# Reading an antibody interface with a DUF1904 protein

The target is a bacterial DUF1904 domain-containing protein: MPFIRFKGFESDFLHGISPVISEEFARLAEVAPEKVKLESLQVEAITNSPLSVEIYMFARDQEKHDAIASMIHHILAERGFPHTHIFFVLLSPSLYYKEGLPLQSISSSSGR

The starting antibody Fv, with heavy chain (HC) and light chain (LC) each numbered sequentially, is: VH: QITLKESGPTLVKPTQTLTLTCTVSGFSPTNQTDHWIRQPPGKALEWLGVIFHIGEIAYNAAFMSRLTITKDNSKNQVVLTMNNMDPVDTATYYCARDTISNLKFEYWGQGTLVTVSS VL: DIQMTQSPSSLSASVGDRVTITCKASQDVYNFLAWYQQKPGKAPKLLIYDASKRHTGVPDRFSGSGYGTDFTFTISSLQPEDIATYFCQQSLSPPLTFGQGTKLEIK

Predicted starting complex, target first:
Amino acid sequence: MPFIRFKGFESDFLHGISPVISEEFARLAEVAPEKVKLESLQVEAITNSPLSVEIYMFARDQEKHDAIASMIHHILAERGFPHTHIFFVLLSPSLYYKEGLPLQSISSSSGR
Amino acid sequence: QITLKESGPTLVKPTQTLTLTCTVSGFSPTNQTDHWIRQPPGKALEWLGVIFHIGEIAYNAAFMSRLTITKDNSKNQVVLTMNNMDPVDTATYYCARDTISNLKFEYWGQGTLVTVSS
Amino acid sequence: DIQMTQSPSSLSASVGDRVTITCKASQDVYNFLAWYQQKPGKAPKLLIYDASKRHTGVPDRFSGSGYGTDFTFTISSLQPEDIATYFCQQSLSPPLTFGQGTKLEIK
Repeated sequence: MPFIRFKGFESDFLHGISPVISEEFARLAEVAPEKVKLESLQVEAITNSPLSVEIYMFARDQEKHDAIASMIHHILAERGFPHTHIFFVLLSPSLYYKEGLPLQSISSSSGR
Repeated sequence: QITLKESGPTLVKPTQTLTLTCTVSGFSPTNQTDHWIRQPPGKALEWLGVIFHIGEIAYNAAFMSRLTITKDNSKNQVVLTMNNMDPVDTATYYCARDTISNLKFEYWGQGTLVTVSS
Repeated sequence: DIQMTQSPSSLSASVGDRVTITCKASQDVYNFLAWYQQKPGKAPKLLIYDASKRHTGVPDRFSGSGYGTDFTFTISSLQPEDIATYFCQQSLSPPLTFGQGTKLEIK
């Protein structure tokens, strides 16, 4: 289910890095590659706003979050974007809906 | 249409400093990520370094101690400085433009042969 | 450093032939692989990027394929103007590295 939103980047640049981001993200997050969704957000900076990457996903342990952030940072830094801010927006499977139904029922223990 | 042209000396003595200028013309710049690459006679191309459109620089570690890349956006120029030249540095030197900063070279200068000899 | 190894080092073929050149990376470069054409005394010209995408204005007879470490460049029907040296470049990470080249000649 992960959505990775690149804020303020040019579309052609993102198309160029999308294969490595998708493959490495899927490997590190242990999800099927076809579930990794890369999106471009065009933003207007009102104050000092760095380029940023928002990662919407179900929680993993901190070690996996760190590895994912490090991977994205490294790819961006080698291409001239070393100051990009990366942060996670962690979701619950019981609050993620497809076709009007939650991915996980809340009558059981929390999912992963 | 973007055009790049290298200029500078074609003959340099050992130990001297090489300075090459890449002048970019033909189109108003929006993304100005430019690389320096050289080709010794009969050998593979060697990447020297890059200056990105936001001013960040990366060098090939093999040349890093002798190499400086600077950029003058007002003149659309990228300058390569390489200290302590040696005969093994004899090569054709190219500048190249990477229009979307994805580390590939869409536009190349014609190249300039720099010979290092006594 | 990622080493790029091309084969063959030279190749002779007839007009109309299918020509294939290979490039191997010393480690996984995903699809970050470009192919260039260089004619004697000229600067290289970008043909293929991201392993398989043709750069603007490049004829359809030029193609590329591969992922990971093994890549192939193909000319489907060799033309006289295709006499050149061809080389690959990994575009994954600095230092950017190039194959030694394949010199293509017409019989």

However plausible they look, all structures and binding effects described here are computed predictions, not measurements.

## The heavy-chain loops and CDR-L1

The first mutant, HC E56→I, is expected to reduce affinity sharply. In the starting design, our template, this CDR-H2 glutamate lies against target P82 and hydrogen-bonds to target H83. An isoleucine side chain cannot form that bond, which may matter in this template. The mutant cannot be placed reliably on the target, so its own contacts are unknown.

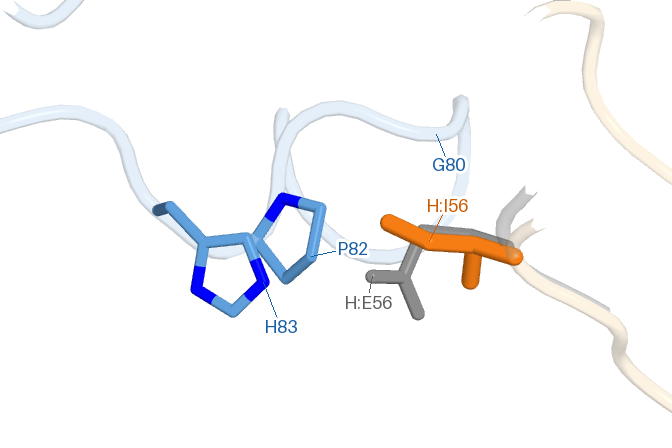
HC E56→I overlaid on the template's pose, with the old side chain gray, the new one orange and target G80, P82 and H83 blue. Here and below, any dashes link polar atoms that lie close in one sampled model; the text goes by what most predictions agree on, which may be fewer bonds.

For HC N102→E, the predicted effect is negative. The CDR-H3 asparagine rests against target F13, whereas glutamate only grazes target D12 and F13. Bringing a negative charge near an aspartate probably adds to the cost of looser packing.

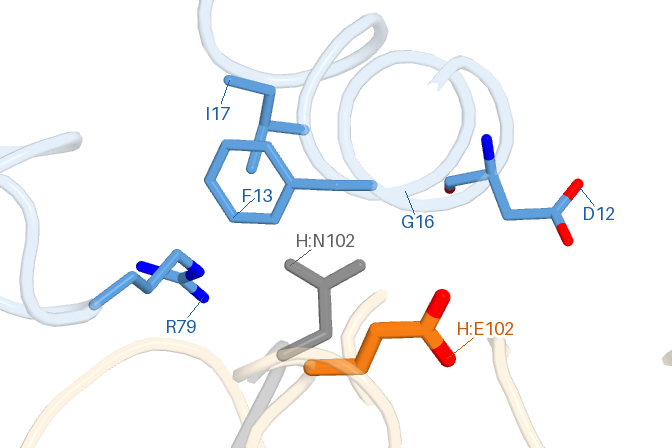
HC N102→E with target D12, F13 and G16.

LC Y30→E is predicted to be strongly deleterious. This CDR-L1 tyrosine covers V20, E23 and E24 on a target helix and hydrogen-bonds to E24. No dependable binding arrangement emerges for the mutant. A likely reason is that it trades a broad ring for a negative charge facing two acidic residues.

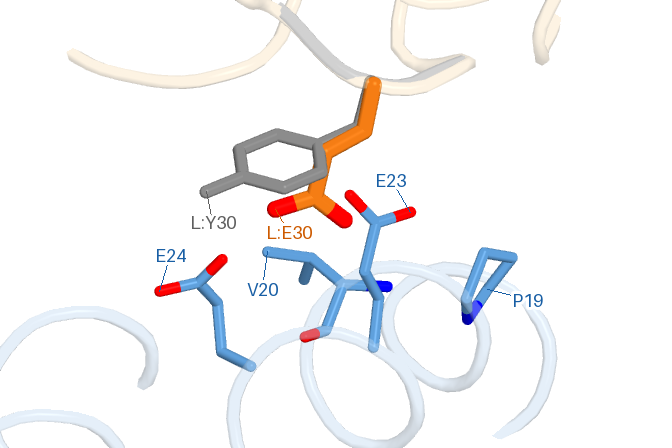
LC Y30→E overlaid on the template's pose, near target V20, E23 and E24.

LC F32→Y is expected to hurt badly. The phenylalanine, also in CDR-L1, sits against the nonpolar target residues I17 and V20. Tyrosine adds only a hydroxyl, but burying one without room or a bonding partner can be costly. That explanation is tentative, because the mutant's placement is uncertain.

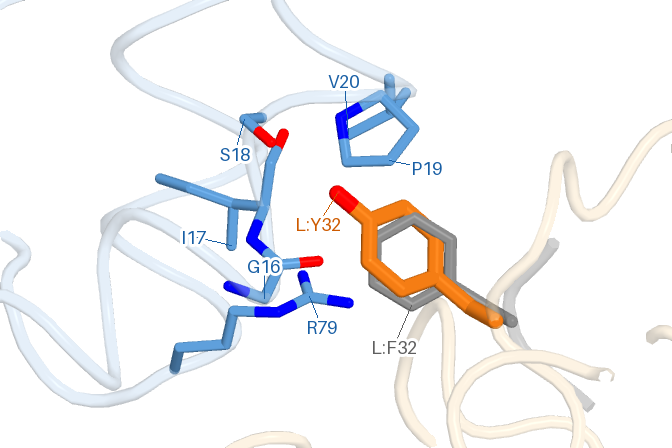
LC F32→Y overlaid on the template's pose, near target I17, V20 and R79.

## Around target E78, R79 and F13

HC A58→K is expected to enhance affinity. Alanine at this CDR-H2 position makes no consistent contact, while lysine reaches target E78. Its length and positive charge both plausibly suit that acidic neighbor. This mutant becomes the template.

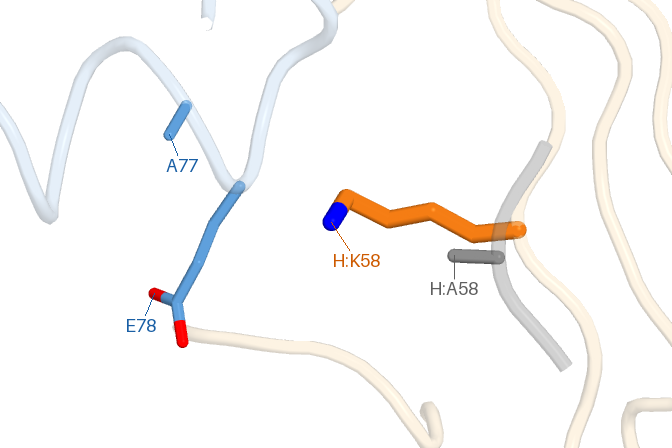
HC A58→K with target A77 and E78.

The predicted effect of HC L103→W is negative. The CDR-H3 leucine leans on target R79. Tryptophan touches both target E78 and R79, but LC P94 loses its own contact with E78. The large double ring may be crowding a spot that the two chains share, so an added contact need not be a net gain.

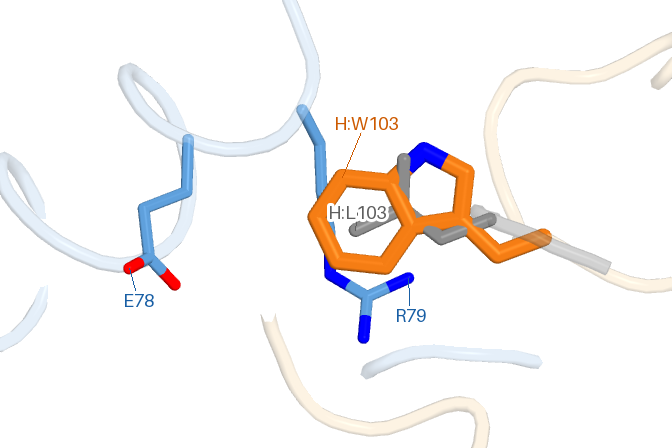
HC L103→W with target E78 and R79.

HC N102→S is predicted to be neutral. Serine gives up the asparagine's contact with target F13, while LC F32 gains one with target R79. Either these changes offset each other or the asparagine contributes little in this template, which stays as it is.

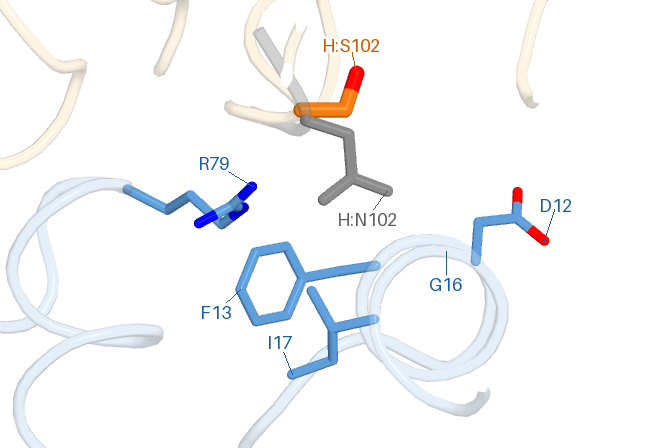
HC N102→S with target D12, F13 and R79.

HC L103→F is expected to leave affinity about the same. Phenylalanine lies against target R79 just as leucine does, suggesting that a single ring fits where tryptophan is too bulky. The template keeps leucine.

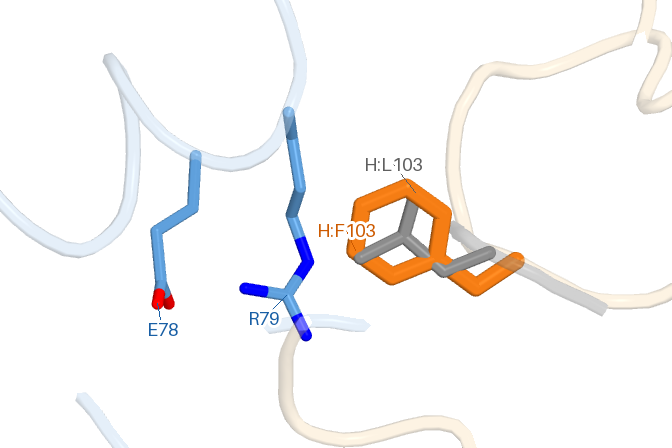
HC L103→F with target E78 and R79.

## CDR-H3 at target D12

HC I100→S is predicted to be beneficial. Both side chains contact target D12, but with serine, nearby HC N102 gains hydrogen bonds to the backbone of target D12 and F13, and HC E56 reaches target G80. A small polar residue may suit the aspartate better and let CDR-H3 settle against the helix.

The light chain's contacts change too. LC D28 no longer sits close to the like-charged target E23, while LC Y30 loses its contact with E23 and its hydrogen bond to target E24. Serine joins HC K58 in the template.

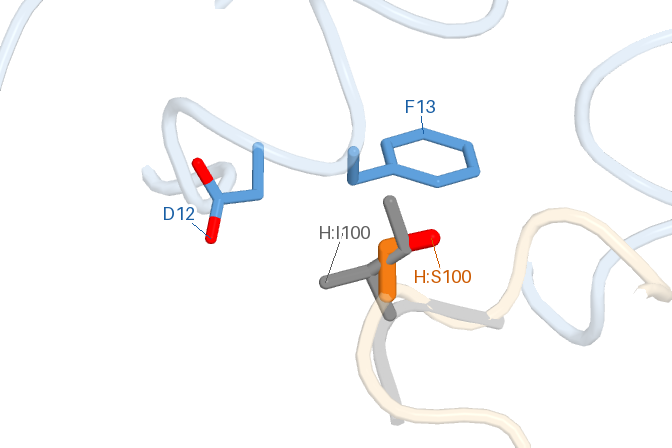
HC I100→S with target D12 and F13.

HC S100→G is expected to reduce affinity. Glycine loses target D12 and only brushes target F13. HC N102 loses its bond to the F13 backbone and its contact with target G16. LC Y30 recovers its earlier contacts, but LC D28 is again near target E23. Smallness alone seems insufficient, perhaps because glycine leaves the loop too flexible.

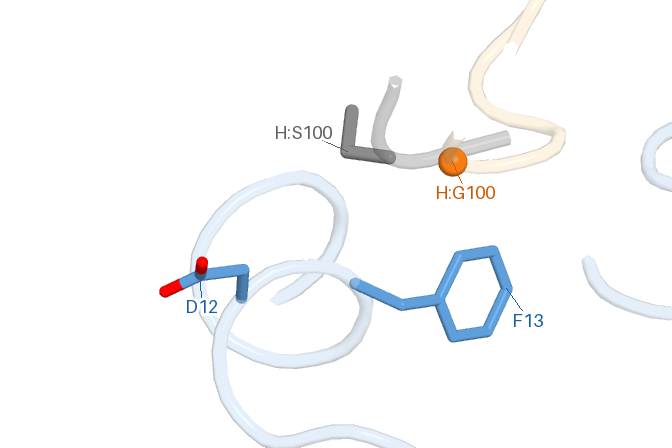
HC S100→G with target D12 and F13.

## CDR-L3 and the heavy-chain contacts

For LC S91→D, the predicted effect is negative. Either residue at this CDR-L3 position makes a backbone hydrogen bond to target R79, and aspartate adds no salt bridge. CDR-L1 gains contacts, while HC I54, E56 and S100 lose target F81, G80 and D12, respectively. A poorly accommodated charge may tilt the binder away from its heavy-chain contacts.

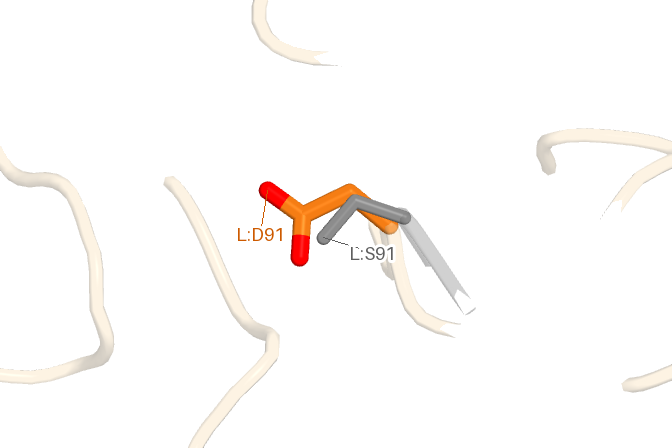
LC S91→D, with no target residue close enough to be drawn.

HC E56→I, now made in the template carrying HC K58 and S100, is predicted to be neutral. Here the glutamate touches target G80 and P82 but has no hydrogen bond to target H83 to lose. Isoleucine keeps the P82 contact, although HC I54 parts from target F81 and HC N102 loses its bond to target D12. The same mutation was strongly deleterious in the predictions for the starting design, so a residue's importance can depend on the rest of the interface.

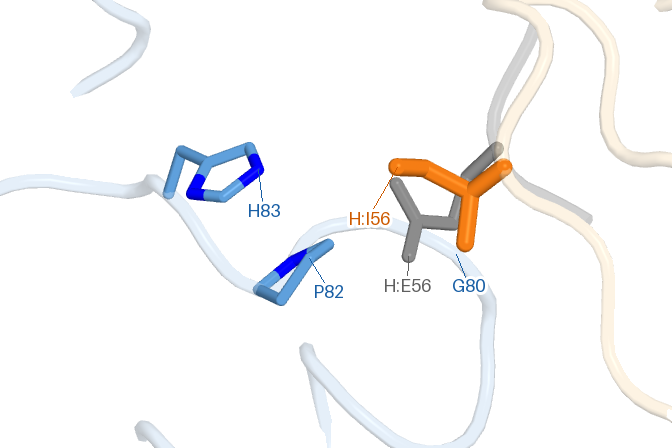
HC E56→I with target G80, P82 and H83.

HC N102→T is expected to hurt. The asparagine now bonds to the backbone of target D12 and F13 and nestles against target F13 and G16. Threonine retains only the F13 packing, and HC I54, E56 and S100 also lose contacts. Its shorter, branched side chain probably cannot stand in for the amide. Serine was tolerated here before those bonds had formed.

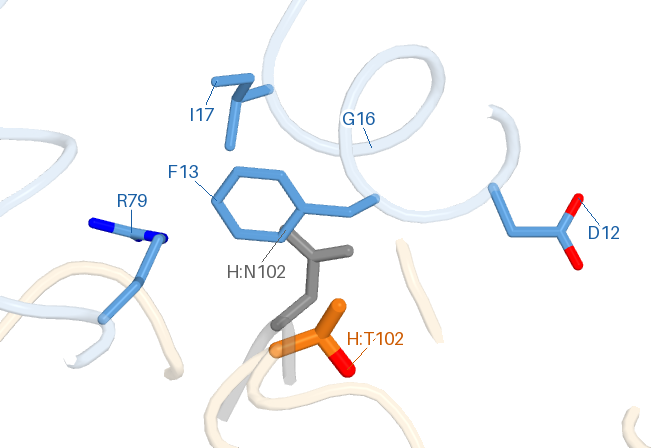
HC N102→T with target D12, F13 and G16.

LC S91→A is expected to help. The backbone hydrogen bond to target R79 persists, and the contacts do not explain the gain. One possibility is that this side chain's surroundings within the antibody prefer a nonpolar group. Alanine is carried into the template.

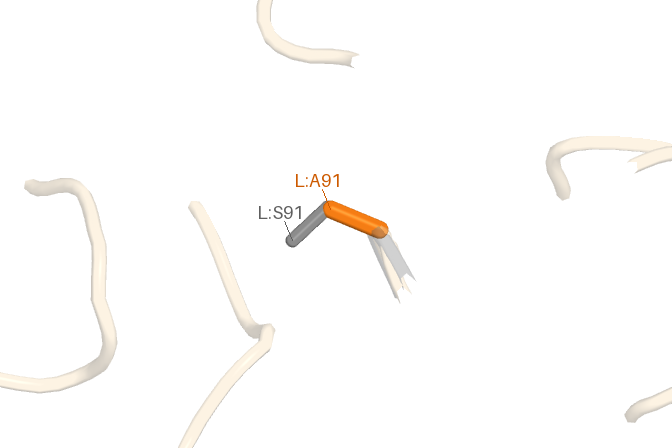
LC S91→A, with no target residue near enough to show.

## The light-chain loops and CDR-H3

LC Y30→R is predicted to be deleterious. Tyrosine contacts target V20 and E24, whereas arginine keeps only V20, and the framework residue LC Y67 stops packing against target E23. A positive charge looks attractive beside these glutamates, yet no salt bridge appears. With both charges disfavored here, the ring's shape is probably what matters.

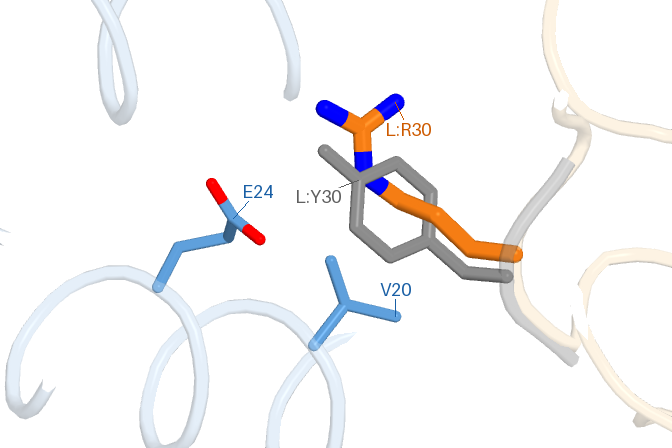
LC Y30→R with target V20 and E24.

LC A91→M is expected to make little difference to affinity. The backbone bond to target R79 is again preserved. Methionine matching alanine suggests that nonpolar character counts for more than size here. The template retains alanine.

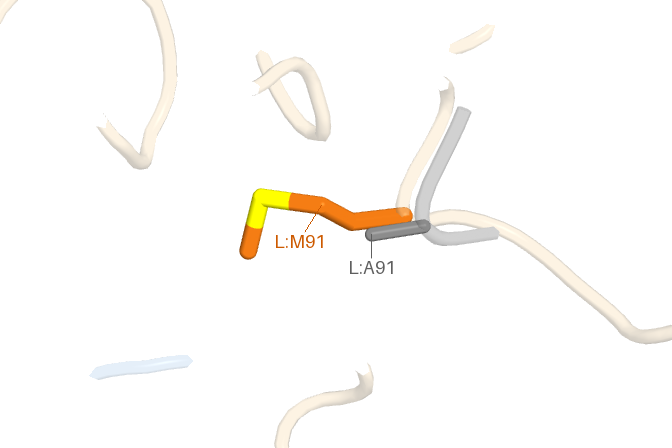
LC A91→M, with no target residue within drawing range.

The predicted effect of HC N102→Y is strongly negative. Tyrosine bonds to the backbone of target D12 and G16 and still lies against G16, but loses both the bond and the packing at target F13. HC S100 leaves D12, CDR-H2 rearranges its contacts, and LC D28 approaches the like-charged target E23. The bulky ring seems to make its bonds at the expense of the wider fit.

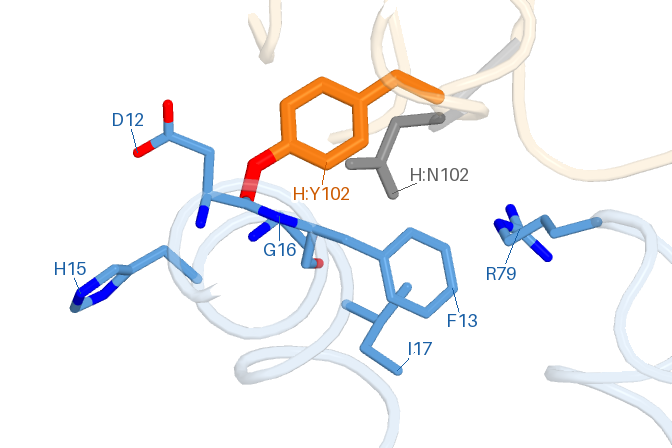
HC N102→Y with target D12, F13 and G16.

HC S101→T is predicted to be neutral. This CDR-H3 serine only skims target F13 and R79, and threonine adds an equally faint touch on target F81. The extra methyl group apparently matters little, and serine stays.

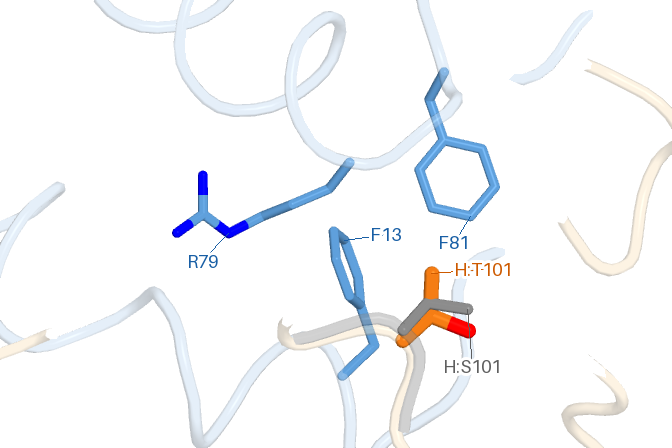
HC S101→T with target F13, R79 and F81.

## The interface as a whole

The best design combines HC A58→K + HC I100→S + LC S91→A. It is expected to bind far better than the starting design, and its interface is modelled with confidence.

Its sequence is: VH: QITLKESGPTLVKPTQTLTLTCTVSGFSPTNQTDHWIRQPPGKALEWLGVIFHIGEIKYNAAFMSRLTITKDNSKNQVVLTMNNMDPVDTATYYCARDTSSNLKFEYWGQGTLVTVSS VL: DIQMTQSPSSLSASVGDRVTITCKASQDVYNFLAWYQQKPGKAPKLLIYDASKRHTGVPDRFSGSGYGTDFTFTISSLQPEDIATYFCQQALSPPLTFGQGTKLEIK

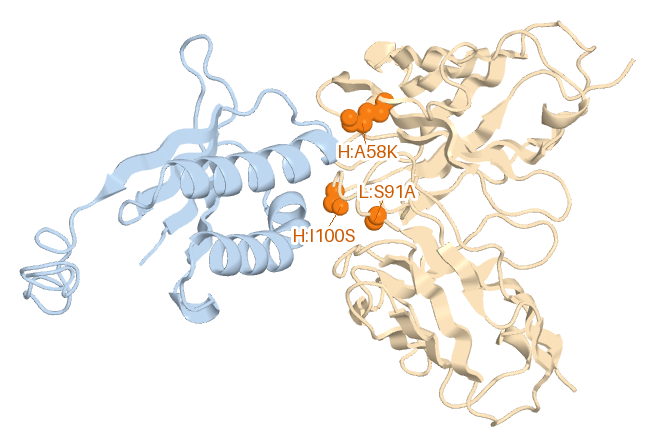
The whole final complex, with the target pale blue, the binder pale orange and side chains that differ from the start as orange spheres.

The predictions favor a binder that holds two target patches at once. On the helical stretch from target D12 to E24, they favor a small polar serine at HC 100 and an asparagine at HC 102 that bonds to the target backbone. Aromatic residues cover the rest: LC Y30 and F32 meet target V20, and LC Y67 bonds to target E23.

On the patch from target E78 to P82, they favor lysine at HC 58 beside E78, and leucine or phenylalanine at HC 103 against R79. LC 91 and 92 make backbone hydrogen bonds to that arginine, with nonpolar alanine or methionine preferred at LC 91. HC F52, I54 and E56 cover target R79 through P82.

The predictions argue against a charge at LC 30, an added hydroxyl at LC 32, aspartate at LC 91 and tryptophan at HC 103. They also disfavor isoleucine or glycine at HC 100, and glutamate, threonine or tyrosine at HC 102. HC E56 appears worth keeping wherever it hydrogen-bonds to target H83.